# Shaping a minibinder for HxlR

HxlR is a helix-turn-helix transcriptional activator from Bacillus subtilis.

Target sequence: MSRMDDKRFNCEKELTLAVIGGKWKMLILWHLGKEGTKRFNELKTLIPDITQKILVNQLRELEQDMIVHREVYPVVPPKVEYSLTPHGESLMPILEAMYEWGKGYMELIDIDKNVMKESL

The site combines a hydrophobic loop (P74, V75, V76, P77, P78) with strand residues (R70, V72, Y73, V80, Y82) and helical residues (F40, Q52, V56, R60).

Starting binder, 94 residues: EELLENLSPEDAFKLLAKAFKKFAKKKGLSEEETKKYYLKLVEFFAEGQEQGDVSLNKSFIYDFFDRLGDYFSGKGADEFYEALLEAYKEAQSQ

Computed backbone of the complex, before any changes:
């Protein structure tokens, strides 16, 4: 059962926002797309402001939406890895375009770059 | 009891796996059943690692058996916990 079954959308762009929107999902997807497969603690280190509970929840939603793949290896202790699915990879050109548009917009409105988090 | 709560994730899982093997043999699980439930144990422990909660106390064991449903009687969790304590004591006697 999709997370989207009980939602209404005005257009397909709203569906896309429901998948990638919020404070954390685009950062998670960016790291996975640019840097490849990550373990949970590696993602937590790359996004230090996210709480562990929120990161778990974000990853589970992305997995349920078929954007992120979670693989559990039965080694000692168990190892868990997160990666993009092919559908998740298809979002990367969109995220790149959003990034480039945002850089241009920052220059247009002459915004203080301190409002951006360091480390992309 | 409290000693089990201070193990590293590696040591905690080794102990858990040892206890599971004893439990599975005592219950007469088939090889297929043993593998099936072992993989469920792996997933449960992995979730605990992500949530920062891999203390091997009674609550952890009962939560695992709740995840398994009604396949084991209400005694399953107690028997598994006893196997865990036994495995711990064996490790300490090295």
């Amino acid at each position: 059962m999709s997370r989207m079954d009980d939602k209404r959308f005005n257009c397909e762009k709203e569906l896309t926002l429901a998948v990638i929107g919020g404070k954390w999902k685009m950062l998670i997807l960016w790291h996975l797309g640019k840097e490849g497969t990550k373990r949970f603690n590696e993602l937590k280190t790359l996004i230090p402001d996210i709480t562990q509970k929120i990161l778990v929840n974000q990853l589970r939603e992305l997995e349920q939406d078929m954007i992120v793949h979670r693989e559990v290896y039965p080694v000692v202790p168990p190892k868990v890895e997160y990666s993009l699915t092919p559908h998740g990879e298809s979002l990367m050109p969109i995220l790149e375009a959003m990034y480039e548009w945002g850089k241009g917009y920052m220059e247009l409105i002459d915004i203080d770059k301190n409002v951006m988090k360091e480390s992309l | 009891e409290e000693l089990l709560e201070n193990l590293s994730p590696e040591d905690a899982f080794k102990l858990l796996a040892k206890a599971f093997k004893k439990f599975a043999k005592k219950k007469g699980l088939s090889e297929e059943e043993t593998k099936k439930y072992y993989l469920k144990l792996v997933e449960f422990f992995a979730e605990g690692q992500e949530q920062g909660d891999v203390s091997l106390n009674k609550s952890f064991i009962y939560d695992f058996f709740d995840r398994l449903g009604d396949y084991f009687s209400g005694k399953g969790a107690d028997e598994f916990y006893e196997a865990l304590l036994e495995a711990y004591k064996e490790a300490q006697s090295q």

Each trial makes substitutions in the parent, the best binder so far. All structures and outcomes here come from computed predictions of the interface, not from measurements.

## L3P

Binder loop residue L3 has no steady target contact. What is the expected binding outcome of L3P?

Probably improved binding, and the substitution is kept. Proline makes no steady contact either, so the contacts do not explain the gain.

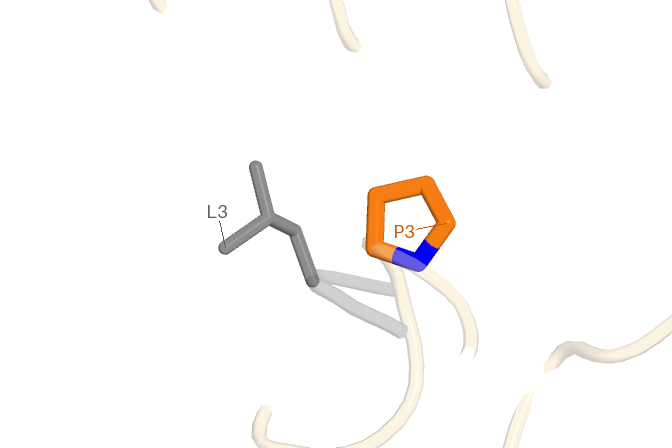
L3P, with the parent overlaid on the new pose: old side chain gray, new orange, and target residues, blue elsewhere, too distant to show. These views use one predicted model apiece and draw its polar contacts as dashes; the text follows the consensus of the predictions, so the two can differ.

## L39Y and Q49V

In binder helix 2, L39 rests against target P74, and Q49 hydrogen-bonds to the backbone of target P78. Suppose L39Y and Q49V were introduced: what would happen to binding?

It would probably weaken sharply, so the parent stays. No reliable bound arrangement emerges. Tyrosine may crowd the target loop, and valine cannot make glutamine's hydrogen bond; either could be responsible.

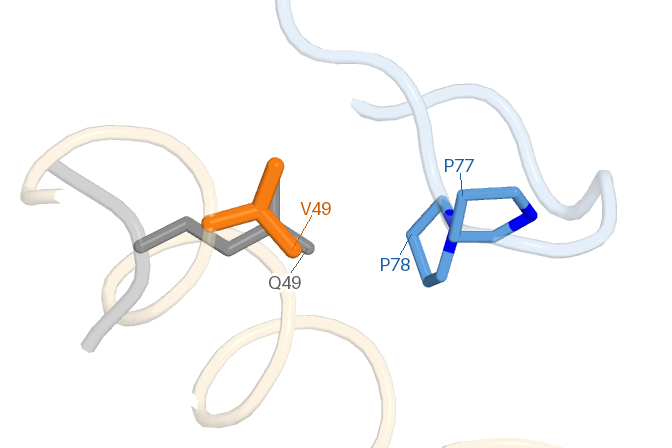
Q49V beside target P77 and P78.

## P9M and Q51L

P9, in binder helix 1, grazes target P77, while Q51, in helix 2, brushes target Q52 and V56. Up, down or flat: where do P9M and Q51L take binding?

Flat, by prediction, and neither is kept. M9 still only grazes target P77. L51 settles against target V56, a hydrophobic match that brings no evident net benefit.

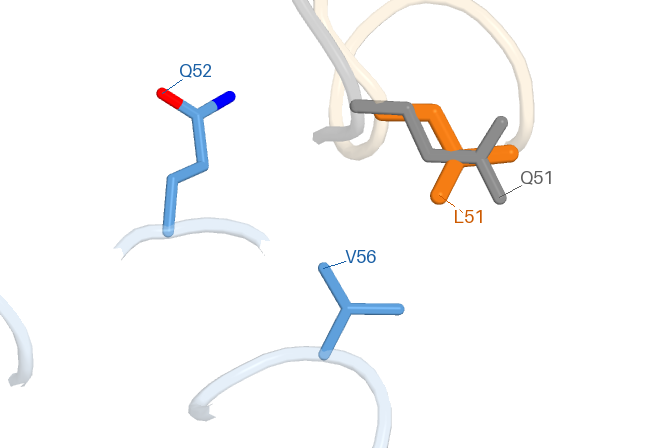
Q51L beside target Q52 and V56.

## E47D and G52T

E47, in binder helix 2, just reaches target R60 and R70, and loop residue G52 skims target Q52. How do E47D and G52T look for binding?

Poor: predicted binding deteriorates, and the parent stands. D47 forms salt bridges with both arginines, while T52 still skims target Q52. Binder E10 gains contact with target V76, but binder E43 loses its bridge to target R70. Threonine may suit the loop less well than flexible glycine.

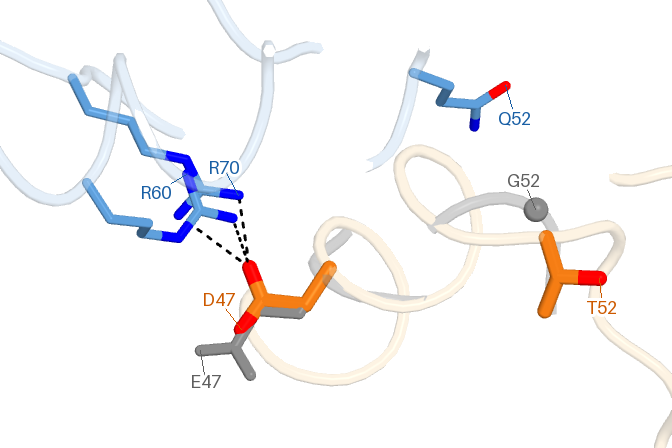
E47D and G52T with target Q52, R60 and R70.

## E47D and S55E

Binder E47 again lightly touches target R60 and R70, while loop residue S55 has no steady partner. What should we expect from E47D with S55E?

Probably slightly improved binding, and both carry forward. D47 again bridges both arginines as binder E43 loses its bridge. This casts suspicion on G52T in the previous trial, although S55E may contribute here.

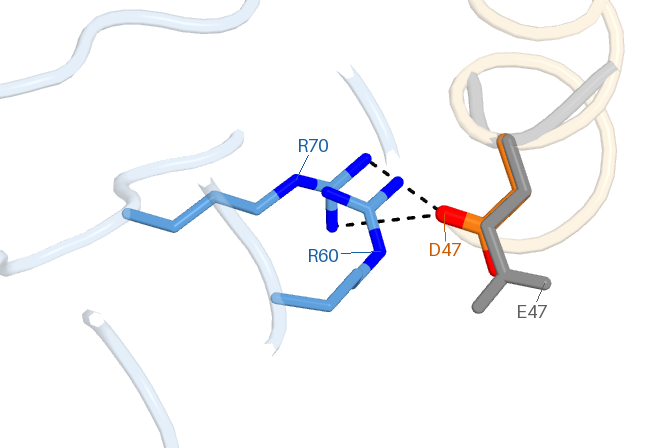
E47D beside target R60 and R70.

## K58E and D63N

K58 and D63, in binder helix 3, make no lasting target contact. If K58E and D63N were introduced, what would binding do?

It would likely weaken, so both are dropped. Neither new residue engages the target, and binder E10 gains contact with target V76, leaving the decline unexplained.

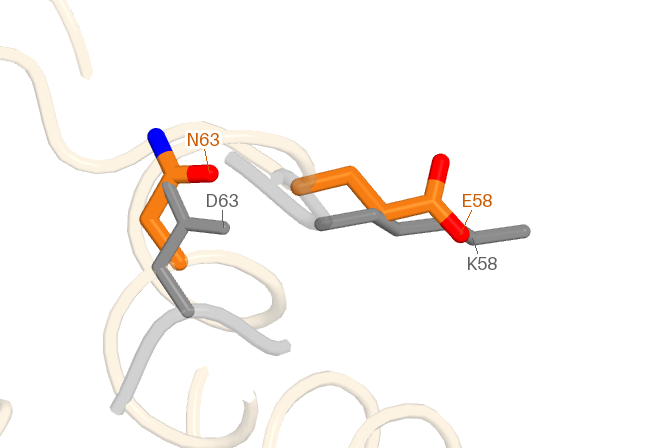
K58E and D63N, with no target residue near enough to show.

## P9L and E50Q

Binder P9 rests on target P77. E50, in helix 2, lies against target F40 and Y82, hydrogen-bonds to that tyrosine, makes a backbone hydrogen bond with target Q52, and bridges target R60 and R70. Do P9L and E50Q send binding up, down or nowhere?

Far down, in the prediction, and the parent stays. The binder cannot be placed with confidence. Losing a negative charge beside two arginines is a plausible cause, though P9L is not excluded.

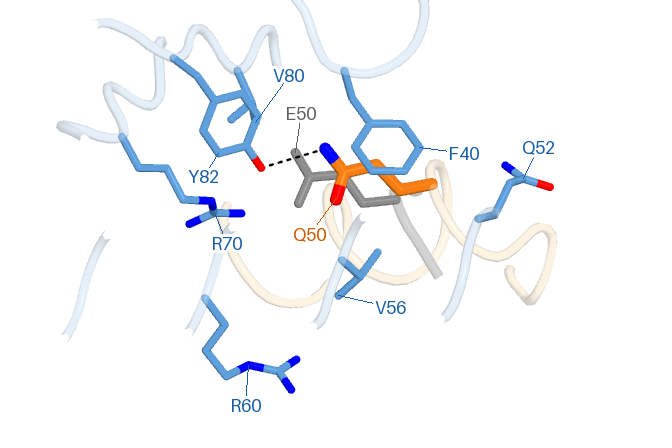
E50Q among target F40, Q52, R60, R70 and Y82.

## N57T and D70G

Binder loop residues N57 and D70 lack steady target contacts. How does binding look with N57T and D70G?

Mildly promising: predicted binding improves slightly, and both are kept. Neither replacement engages the target, so any benefit is presumably indirect.

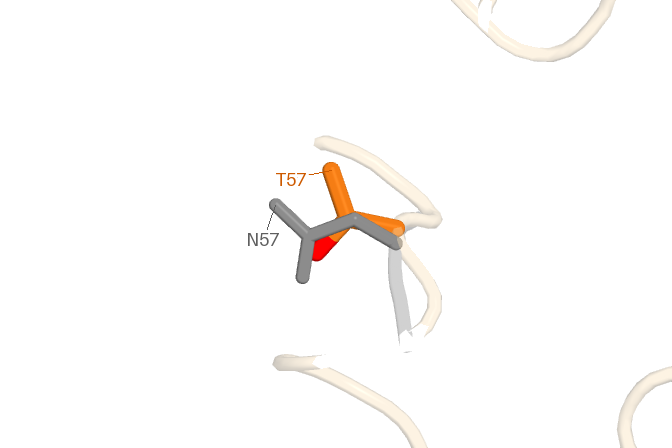
N57T, with no target residue close enough to draw.

## K14Y and G52N

K14, in binder helix 1, lies against target V76, and loop residue G52 skims target Q52. What is the expected outcome of K14Y and G52N?

Probably diminished binding, so neither is kept. N52 hydrogen-bonds to target Q52, but Y14 only brushes target V76. Binder D47 and E50 lose their bridges to target R60, and binder L39 leaves target P74. Either substitution might shift the binder enough to outweigh the new bond.

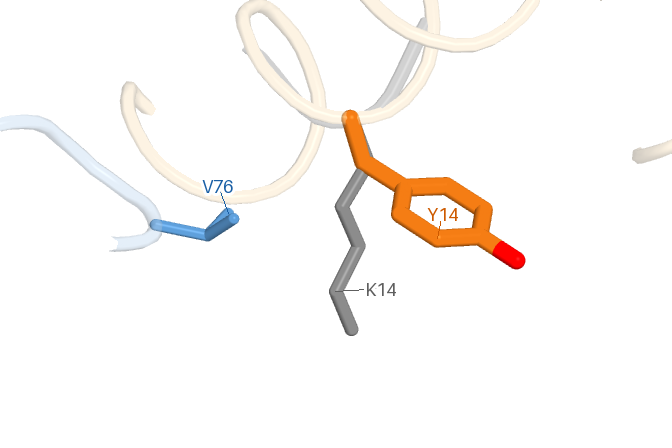
K14Y beside target V76.

## A17K, Q49M and Y71E

Binder Q49 lightly touches target Q52, P77 and P78. Binder A17 (helix 1) and Y71 (a loop) have no steady partners. Suppose A17K, Q49M and Y71E arrived together: how would binding respond?

It would likely improve, and all three carry forward. M49 nestles against target P77 and P78, K17 grazes target V76, and binder E43 regains its bridge to target R70. Flexible, nonpolar methionine plausibly suits the proline rings, though its contribution is not isolated.

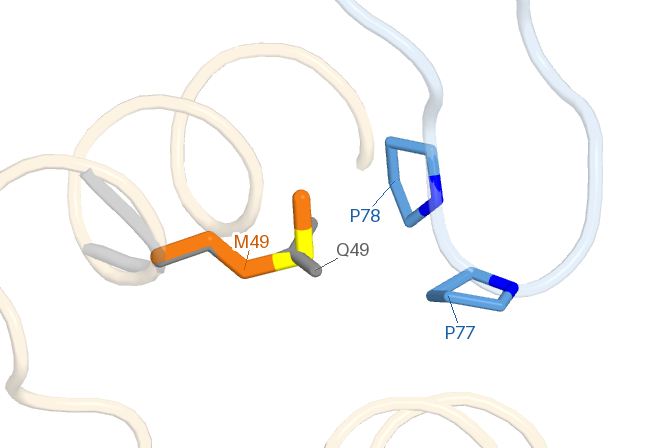
Q49M beside target P77 and P78.

## E50D

Binder E50 still engages target F40, Q52, R60, R70 and Y82. Up, down or flat: how does E50D affect binding?

Steeply down, as modelled, so glutamate stays. D50 retains its hydrogen bonds and its contacts with target F40 and R70, but loses the bridge to target R60 and the packing against target Y82. Binder D47 also loses its bridge to that arginine, and binder K14 and L39 slip off the target loop, although binder A46 meets target V72. The charge is unchanged, so aspartate's shorter reach is the likely problem.

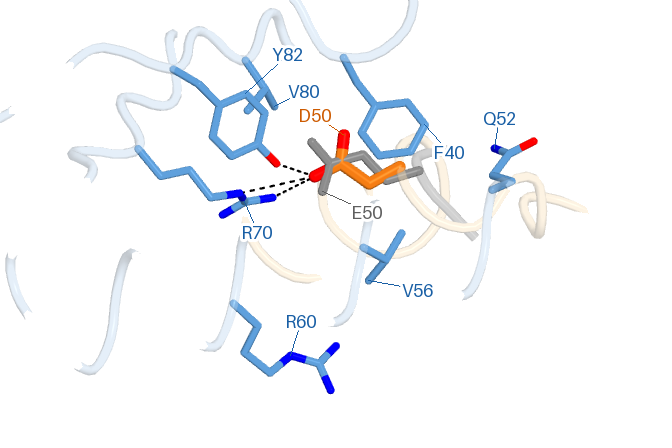
E50D among target F40, Q52, R60, R70 and Y82.

## K18S and G48A

Neither K18, in binder helix 1, nor G48, in helix 2, steadily touches the target. What is the outlook for K18S and G48A?

Unremarkable, with predicted binding about unchanged and the parent retained. The new residues also lack partners. Binder E43 loses target R70 and V72, and binder M49 loses target P78, suggesting that these contacts are dispensable here.

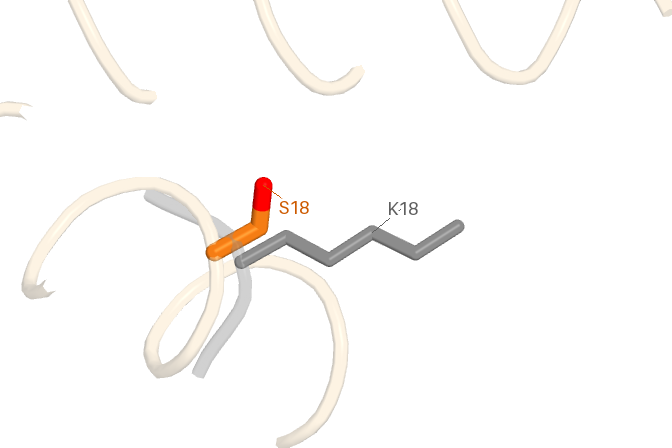
K18S, with no target residue within drawing range.

## F13L, V42I and E50Y

F13, in binder helix 1, presses on target V76 and P78, and V42, in helix 2, on target P74 and P78. Binder E50 holds its network around target R60, R70 and Y82. What is expected of F13L, V42I and E50Y?

Probably greatly diminished binding, and all are discarded. No dependable pose is found. Bulky, uncharged tyrosine cannot replace glutamate's salt bridges, though the other substitutions may also disturb the fit.

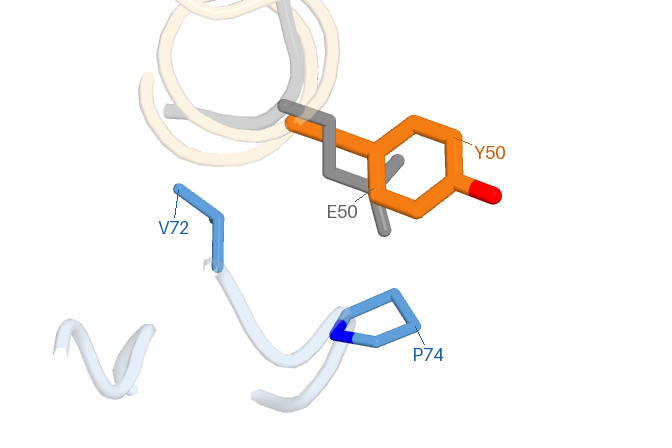
E50Y with target V72 and P74, the parent overlaid on the new pose.

## F13M, E43M and Q51L

Binder F13 contacts target V76 and P78. In helix 2, E43 bridges target R70 and leans on target V72, while Q51 brushes target Q52. What would happen to binding with F13M, E43M and Q51L?

Probably little change, so the parent remains. M13 spans target V76, P77 and P78, M43 keeps target V72 without the bridge, and L51 meets target V56. Binder A46 gains target P78, while binder K14 and L39 lose their loop contacts. Gains and losses may cancel.

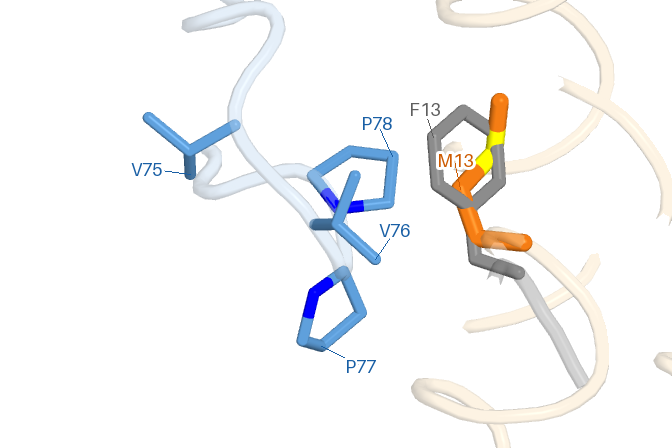
F13M beside target V75, V76, P77 and P78.

## P9G and V42Q

Binder P9 grazes target P77, and binder V42 sits against target P74 and P78. Is binding up, down or flat with P9G and V42Q?

Far down, by prediction, and neither is kept. The modelled complex has no convincing arrangement. Polar glutamine may fit poorly against the prolines, and glycine may loosen helix 1.

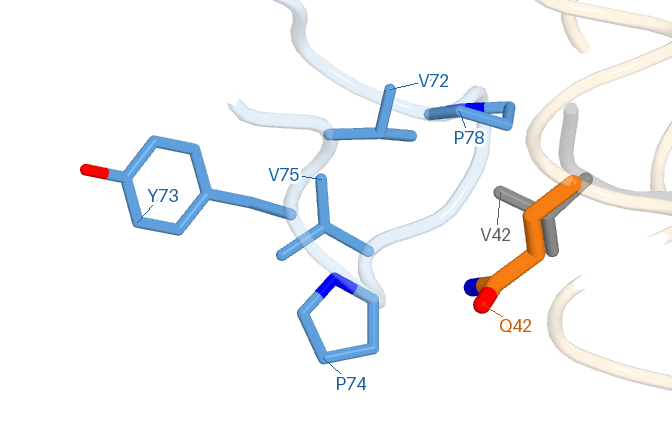
V42Q beside target V72, Y73, P74, V75 and P78.

## What HxlR wants from a binder

The best design carries L3P, A17K, E47D, Q49M, S55E, N57T, D70G and Y71E. Its predicted binding is far better than the starting design's, and its interface is modelled with moderate confidence.

Final sequence: EEPLENLSPEDAFKLLKKAFKKFAKKKGLSEEETKKYYLKLVEFFADGMEQGDVELTKSFIYDFFDRLGGEFSGKGADEFYEALLEAYKEAQSQ

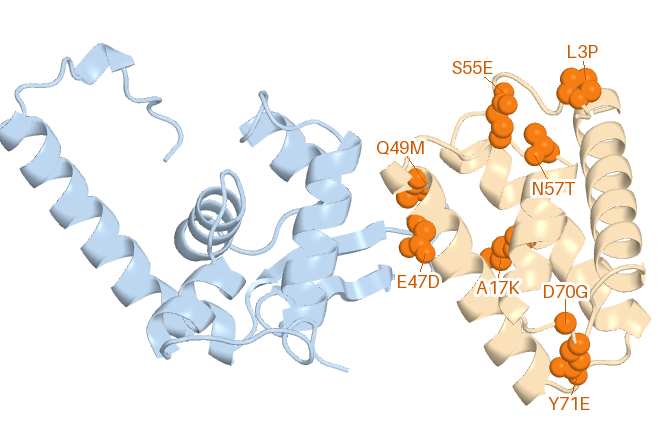
The final complex, with the target pale blue, the binder pale orange and substituted side chains as orange spheres.

Above all, the predictions favor glutamate at binder position 50, reaching target R60 and R70 while lying against target F40 and Y82. Even aspartate falls well short. Binder D47 and E43 add salt bridges nearby, though the latter's appears dispensable.

Against the target's proline-rich loop, they favor nonpolar side chains: binder F13, L39, V42, F45 and M49, flanked by E10 and K14. Methionine appears tolerable at 13 and 43. Away from the interface, proline is favored at 3, for reasons the contacts do not reveal.

The predictions argue against shortening or neutralizing binder E50. More tentatively, since these substitutions come paired with others, they discourage glutamine at 42, tyrosine at 14 or 39, valine at 49, and replacing glycine at 52.